# Shaping a minibinder against a Prochlorococcus kinase

The binder covers a surface of Prochlorococcus 4-diphosphocytidyl-2-C-methyl-D-erythritol kinase that combines an exposed phenylalanine, a helix beginning with threonine, proline and valine, and several charged side chains. The binder has 65 residues and meets this surface with its first and third helices. Nothing here is measured in a laboratory: every structure and every effect on binding is a computed prediction.

Target sequence: MVPSKANEDFLIANAHAKINLHLEVLGIRSDGFHELAMVMQSINLSDQLKMIKRVDNTINLKSNNKEISNGDDNLIIKAAKLLRNKVENQELGVDIELEKNIPIGAGLAGGSTDAAATLLGLNKLWKLNLKIDELENLSKEIGSDIPFCISGGRQICFGRGEILEKLKFDQIQLGLVLVKDPSIQVSTPVAYKKYKEQFGESYLEDDRDFEIKRNSIRSIDWSDQSLFDNRKEIQNDLQKSIRPMTPEVEKSLNLLSSLPDSRLVSMSGSGPSCFALFQNYDQANKVLKEHVNEFERAGLSAWACSMMSNGVELRNEFT

Starting binder: SEFMELMEQLEYLYDNMKKYTPEEAMDMLADIMEEYEESDLSFDQQEEFLELYNYILMLTEKRMQ

Backbone model:
């Protein structure tokens, strides 16, 4: 694939993974999903999508990962079709090449961020001129994590994760060590099922109680300094039910807690990915390099990452 | 709702996998998938169903090995 120029028929999107800095399960909704209060954070572990505009109406996807469906059940394909339907133009087509780097089923929203990159990339490639908030709103139809992934950064997320309240900070500069045992996956529906079995009697039942909790989340300082100082109000509720039943998550959390200077050690989403915060990327990277043999002996994949102030990034020049 | 009924069937199978041979569990998954294919779910509901379905399928396939 050779772009004919730094031009309008080709672009590259970088789709960032997310972590959950905070996750509370408030209760269960009448539609069967859980009501949540979360703080989500974009990180620089990223997939890459190369997109070439087609002259016909074919939407084609290929990937470097054989485990990923290229068909209609893929969120990338769903996102492209959703956008095409929204603008009522069935003649739009694209070739998408996915370089998958975000581990699948890991609590990192890898599929959701790829869909977000597709919406933003095609909005530009197809010259649709939709606004960011229009894309975020449209994306709710295909996934509750997708709206966050579009703008990214650090945001409070309510509802099922799709109701965004963007946080404003002078800078976001923390680093993290992220780990995942590649031998396991945790099903998100199973994680919520197990949490409900253990803690369902504590569920809030009406929107007035939900809003009291939402206001308490809004009142917390979510700045880098507060996160790095390991505030006790910060938690992942799903970790409470997953940790006892998943030795690999327990192992990950314990290893991360043992690292020098680690702060705020938590599971991301329903897991099994776990992370520890560090002052900056350079510290996280140094600690990772110094402990690489420990991660290998534990059977863990490990990454040093930066927190990002933004979501999907687009470029349309040769690189 | 259709969605909750489908998820309850998957959750039942998940909780009771030991009661069934892998072959029986595969037949149950096929029946649930047929019901899913006749359903009128939102995209979010489809994604949630498929995630649990595929997770149970993966566990069942491991038992056949």
């Amino acid at each position: 694939m050779v772009p004919s120029k730094a031009n309008e028929d080709f672009l590259i999107a970088n789709a960032h993974a997310k972590i959950n800095l905070h996750l509370e399960v408030l209760g269960i909704r009448s539609d069967g999903f859980h009501e949540l209060a979360m703080v989500m954070q974009s990180i620089n572990l990223s997939d890459q999508l190369k997109m070439i505009k087609r002259v016909d109406n074919t939407i084609n996807l290929k990937s470097n990962n054989k485990e990923i469906s290229n068909g209609d059940d893929n969120l990338i394909i769903k996102a492209a079709k959703l956008l095409r339907n929204k603008v009522e133009n069935q003649e739009l087509g694209v070739d998408i090449e996915l370089e998958k780097n975000i581990p699948i089923g890991a609590g990192l929203a890898g599929g959701s961020t790829d869909a977000a990159a597709t919406l933003l990339g095609l909005n530009k490639l197809w010259k649709l001129n939709l606004k960011i908030d229009e894309l975020e709103n449209l994306s709710k139809e295909i996934g509750s994590d997708i709206p966050f992934c579009i703008s990214g950064g650090r945001q409070i997320c309510f509802g099922r994760g799709e109701i965004l309240e963007k946080l404003k900070f002078d800078q976001i500069q923390l680093g993290l060590v992220l780990v995942k045992d590649p031998s396991i996956q945790v099903s998100t529906p199973v994680a919520y099922k197990k949490y409900k079995e253990q803690f369902g009697e504590s569920y809030l039942e009406d929107d007035r109680d939900f809003e009291i909790k939402r206001n308490s989340i809004r009142s917390i300082d979510w700045s880098d300094q507060s996160l790095f100082d390991n505030r006790k109000e910060i938690q992942n509720d799903l970790q409470k039910s997953i940790r006892p039943m998943t030795p690999e998550v327990e192992k990950s959390l314990n290893l991360l807690s043992s690292l020098p200077d680690s702060r705020l050690v938590s599971m991301s989403g329903s897991g099994p990915s776990c992370f520890a915060l560090f002052q900056n990327y350079d510290q996280a990277n140094k600690v990772l390099k110094e402990h690489v043999n420990e991660f290998e002996r534990a059977g863990l994949s490990a990454w040093a990452c930066s927190m990002m102030s933004n979501g999907v990034e687009l470029r349309n020049e040769f690189t | 709702s259709e969605f909750m009924e489908l998820m309850e069937q998957l959750e039942y199978l998940y909780d009771n996998m030991k009661k069934y041979t892998p072959e029986e569990a595969m037949d149950m998954l096929a029946d649930i998938m047929e019901e899913y294919e006749e359903s009128d779910l939102s995209f979010d509901q489809q994604e949630e169903f498929l995630e649990l379905y595929n997770y149970i399928l993966m566990l069942t396939e491991k038992r056949m090995q």

Each mutant is made from the current lead, the best design up to that point, and is compared with it. All mutations are in the binder.

## 1. Y55L

Y55, on helix 3, rests against target S187 and V190. Predicted affinity decreases following Y55L, and the starting design remains the current lead. The mutant has no reliably modelled position on the target. Leucine is hydrophobic but shorter than tyrosine, and probably cannot cover the same surface.

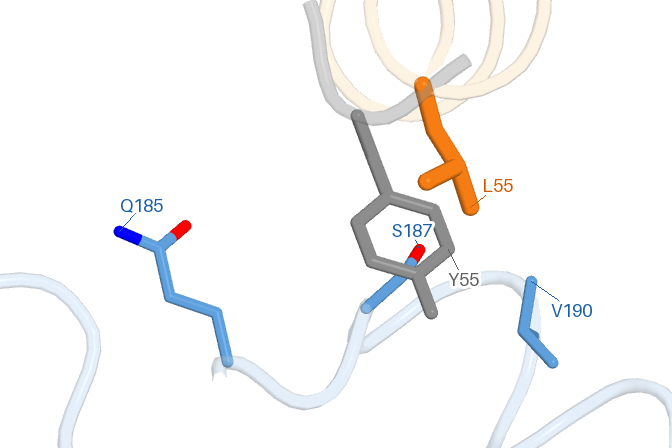
Y55L beside target Q185, S187 and V190, with the old side chain gray, the new one orange and the target's residues blue. In every panel, a dashed line is a polar contact in that particular model; a bond that most other predictions lack is treated as absent in the text.

## 2. M4I/E47N/L52M

M4, on helix 1, lies against target G32. On helix 3, E47 grazes target K78 and L52 contacts target P189. Together, the mutations are predicted to tighten binding, and this mutant becomes the current lead.

I4 keeps the G32 contact, which binder F3 now shares. N47 hydrogen bonds to target K78, and the flexible M52 reaches target V190 as well as P189. Broader packing or the new hydrogen bond could explain the gain, but no single mutation can be credited.

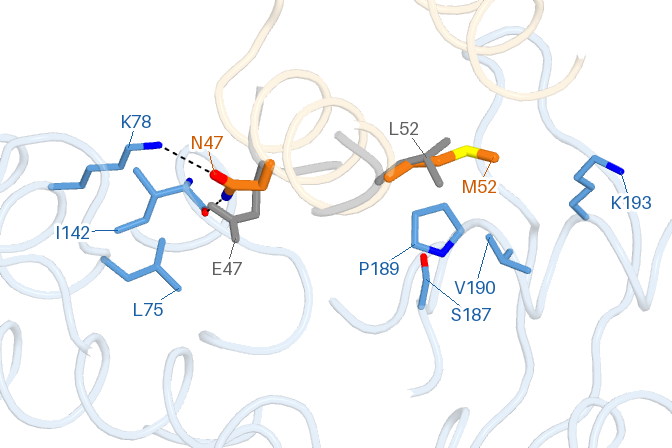
L52M and E47N with nearby target residues, including K78, P189 and V190.

## 3. M52D

M52 now covers target P189 and V190. The M52D mutant is expected to bind far less strongly than the current lead and is dropped. No dependable complex emerges. Both leucine and methionine are accommodated here, suggesting that the nonpolar patch cannot repay a carboxylate for the water it must shed.

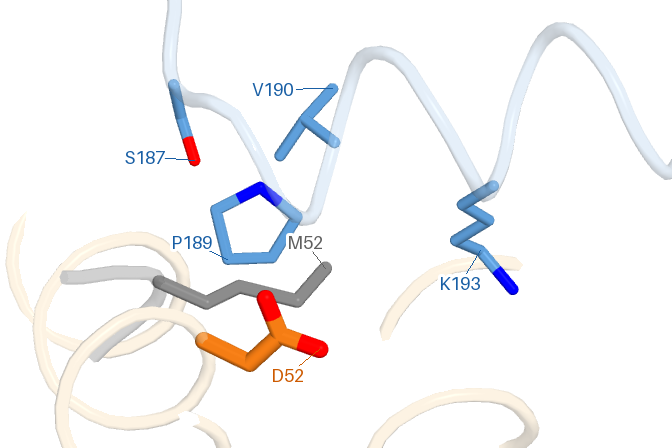
M52D near target S187, P189, V190 and K193.

## 4. D44E

D44, on helix 3, touches target F33, hydrogen bonds to the backbone of target G143 and forms a salt bridge with target R160. Computed affinity is roughly maintained following D44E, so the current lead keeps aspartate. E44 preserves the salt bridge, loses the F33 contact and bonds to the backbone of target S144 instead. The loop appears to accept either length of acid.

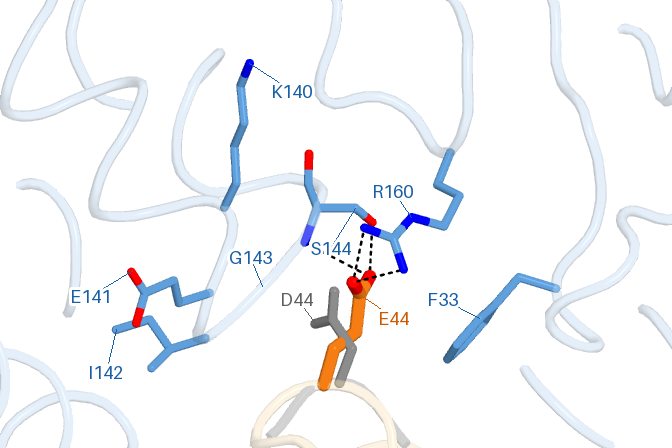
D44E among target residues including F33, G143, S144 and R160.

## 5. E11W

E11, on helix 1, lies along target K193. Introduced into the current lead, E11W greatly loosens predicted binding and is not kept. The mutant's placement is too uncertain to assign contacts. An acid complements lysine even without a defined salt bridge, whereas tryptophan removes that charge and may crowd the site.

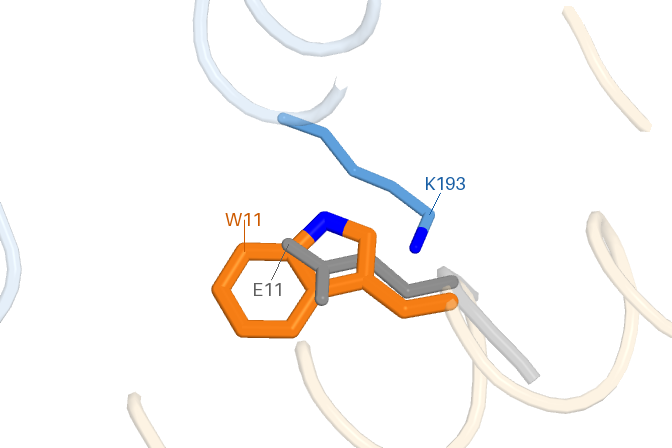
E11W next to target K193.

## 6. N47W

N47 hydrogen bonds to target K78. The N47W mutant is predicted to bind much more weakly than the current lead, which stands. No trustworthy binding arrangement is found. Tryptophan cannot accept a hydrogen bond as the amide does, but its bulk may matter more, since the starting design manages with a glutamate that scarcely reaches K78.

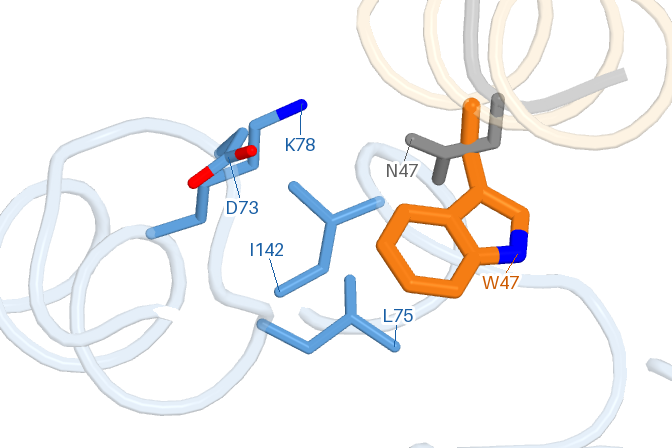
N47W near target D73, L75, K78 and I142.

## 7. F3H/M7F/Y14W

All three positions belong to helix 1. F3 contacts target G32 and F33, M7 brushes target P189, and Y14 spans target V190, K193 and K194. Modelled affinity falls sharply following these mutations, and none is retained. The binder no longer settles convincingly on the target. Histidine is more polar than phenylalanine and the other replacements add bulk, so several fits may be disturbed at once.

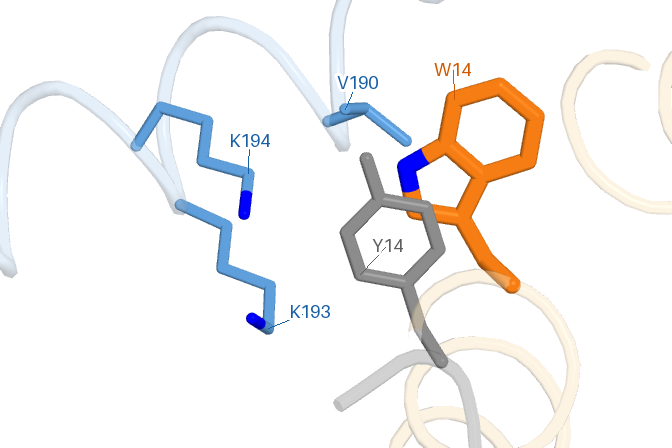
Y14W, one of this mutant's three mutations, beside target V190, K193 and K194.

## 8. E51Y

E51, on helix 3, hydrogen bonds to the backbone of target T188 and touches target P189. E51Y is predicted to loosen binding severely, leaving the current lead in place. The modelled complex is unreliable. T188 begins a helix, where exposed backbone NH groups commonly attract small hydrogen bond acceptors, and a large neutral ring is probably a poor substitute.

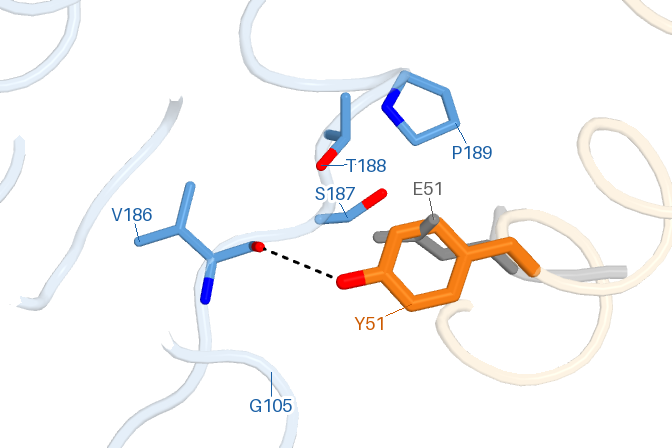
E51Y near target residues including S187, T188 and P189.

## 9. M7W/D44N/E48V

M7 makes only slight contact with target P189. D44 engages target F33, G143 and R160, while E48, also on helix 3, lies against target F33 and P189. The mutant is expected to bind far less strongly than the current lead and is set aside. It adopts no well-defined position. Added bulk at 7, lost charge at 44 and a short, branched side chain at 48 are possible causes that this mutant cannot separate.

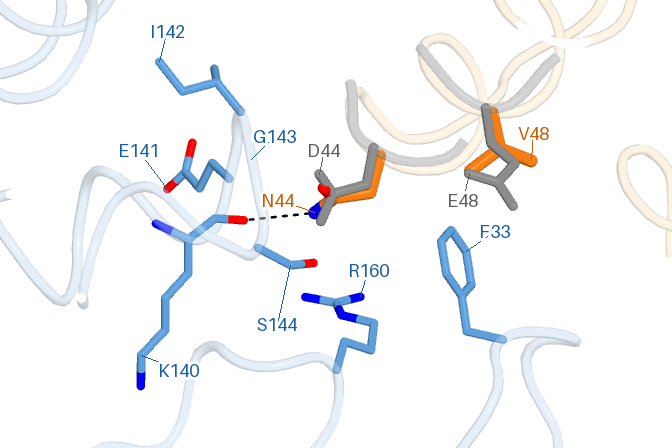
D44N and E48V with target residues including F33, G143 and R160.

## 10. E51D

E51 still contacts the target's T188 backbone and P189. Predicted affinity increases following E51D, and the mutant becomes the current lead. D51 keeps the P189 contact but hydrogen bonds to target S187. Aspartate offers the same charge on a shorter, less mobile side chain, which may fit more closely at the start of the target helix. Such a preference would also explain the result with tyrosine.

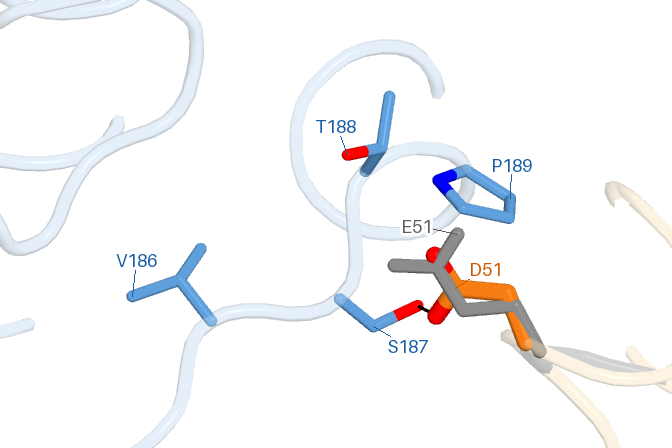
E51D beside target V186, S187, T188 and P189.

## 11. D15Q

D15, on helix 1, forms a salt bridge with target K193 but also sits near the like charge of target E197. D15Q greatly loosens computed binding and is not carried forward. No credible bound structure results. Glutamine removes both the attraction and the repulsion, so the salt bridge appears to be worth more than the neighbouring acid costs.

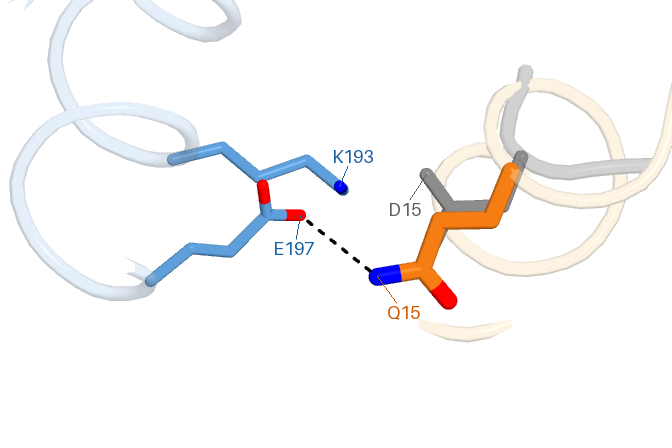
D15Q near target K193 and E197.

## 12. M7F

In the current lead, M7 rests on target P189. The M7F mutant is predicted to bind less strongly, so methionine stays. F7 still touches P189, and the contacts alone do not explain the loss. A rigid ring may adapt less well than a flexible chain. This mutation may have contributed to the decline in mutant 7, although the decline there is larger.

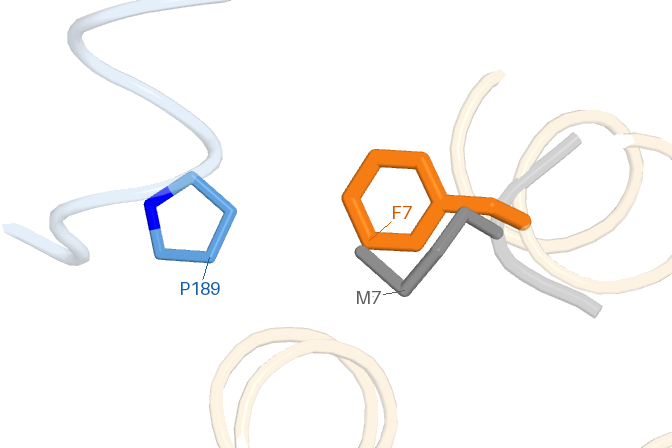
M7F against target P189.

## 13. Y55K

Y55 continues to cover target S187 and V190. Expected affinity decreases steeply following Y55K, and the current lead is unchanged. As with leucine, the binder cannot be placed with confidence. Both replacements lack the broad aromatic face, and lysine also brings a charge toward the nonpolar valine, which may explain its heavier penalty.

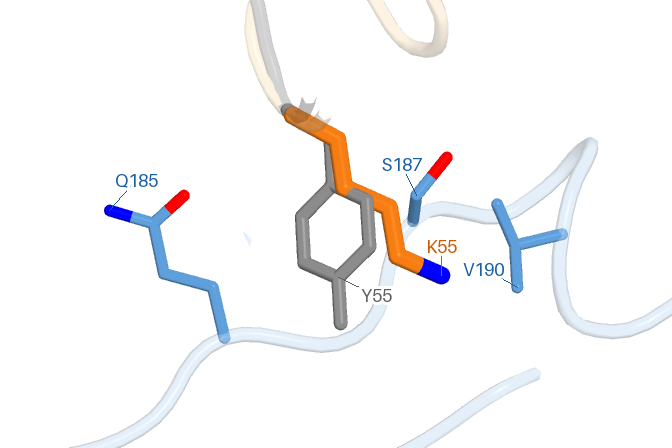
Y55K laid onto the earlier design's pose, near target Q185, S187 and V190.

## 14. E48Y

E48 lies against target F33 and P189. E48Y is predicted to tighten binding greatly, and this mutant becomes the current lead. Y48 has the same two partners, so the gain probably lies in the quality of contact. An aromatic ring packs well against both phenylalanine and proline, and it spares the interface a charge beside nonpolar groups. Valine also removes that charge in mutant 9, but the accompanying mutations obscure its effect.

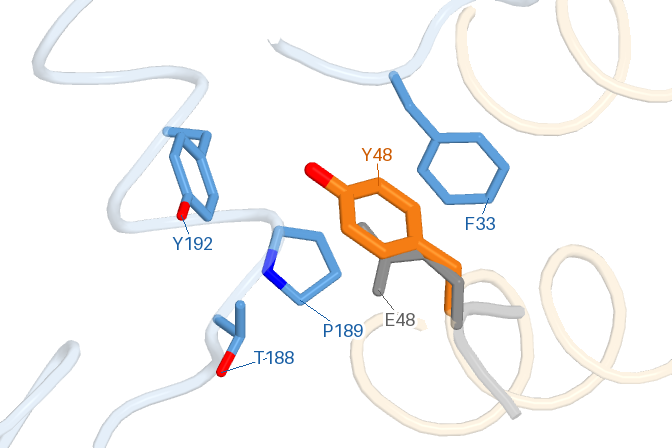
E48Y beside target F33, T188, P189 and Y192.

## 15. I4N

I4 sits against target G32. The I4N mutant is expected to bind less strongly than the current lead and is discarded. N4 makes no lasting contact with the target. Glycine leaves its backbone open to close packing, which methionine and isoleucine both supply and the polar asparagine apparently does not.

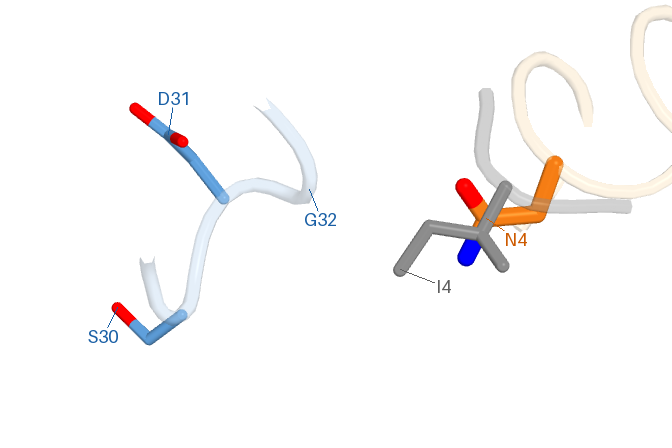
I4N near target S30, D31 and G32.

## 16. D44P

D44 touches target F33 and pairs with target R160. Predicted affinity is about the same following D44P, and the current lead is retained. P44 gives up both contacts and leans on target E141 and I142. Proline is often tolerated near the start of a helix, and its new packing may offset the losses. The salt bridge therefore seems dispensable, which cautions against blaming D44N for the result of mutant 9.

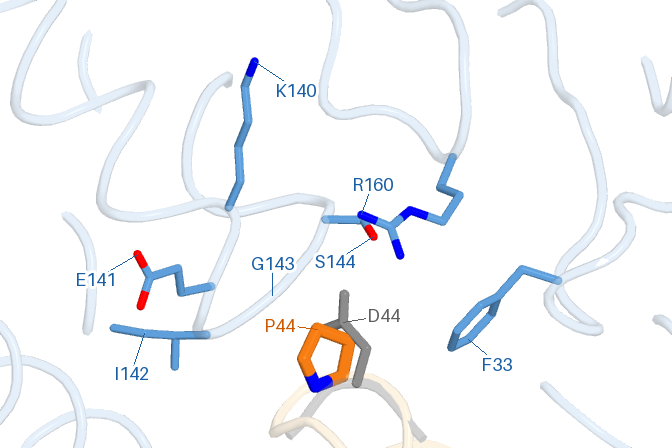
D44P among target residues including F33, E141, I142 and R160.

## What the target favors

The best design is mutant 14, which carries M4I/E47N/E48Y/E51D/L52M and is predicted, with a confidently modelled interface, to bind far better than the starting binder.

Final binder: SEFIELMEQLEYLYDNMKKYTPEEAMDMLADIMEEYEESDLSFDQQNYFLDMYNYILMLTEKRMQ

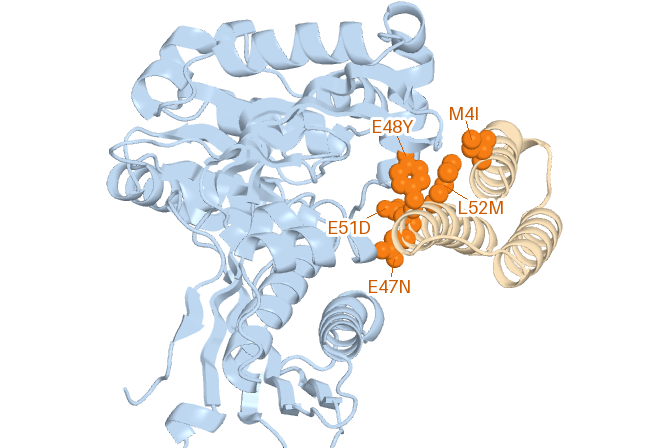
The final complex, with the target pale blue, the binder pale orange and the side chains that differ from the start as orange spheres.

The predictions favor nonpolar and aromatic cover over target F33, P189 and V190. On binder helix 3, this means tyrosine at 48, a hydrophobic chain such as methionine at 52, and tyrosine at 55. On helix 1, it means methionine rather than phenylalanine at 7, with a hydrophobic residue at 4 against target G32. Binder F3, Y14, F43 and Q45 also line the interface, but their individual contributions are untested.

Acids are favored where the target offers a partner: a short aspartate at binder position 51 for target S187, and E11 and D15 beside target K193. Position 44 is more permissive, accepting aspartate, glutamate or proline. Position 47 accommodates asparagine, although its hydrogen bond to target K78 is not among the final contacts.

The predictions disfavor charge at 52 or 55, loss of the acid at 15, and large rings at 7, 11, 47 or 51. Placement matters as much as chemistry: replacing glutamate with tyrosine brings a large predicted gain at 48, against nonpolar rings, and a large predicted loss at 51, where the target offers hydrogen bonds.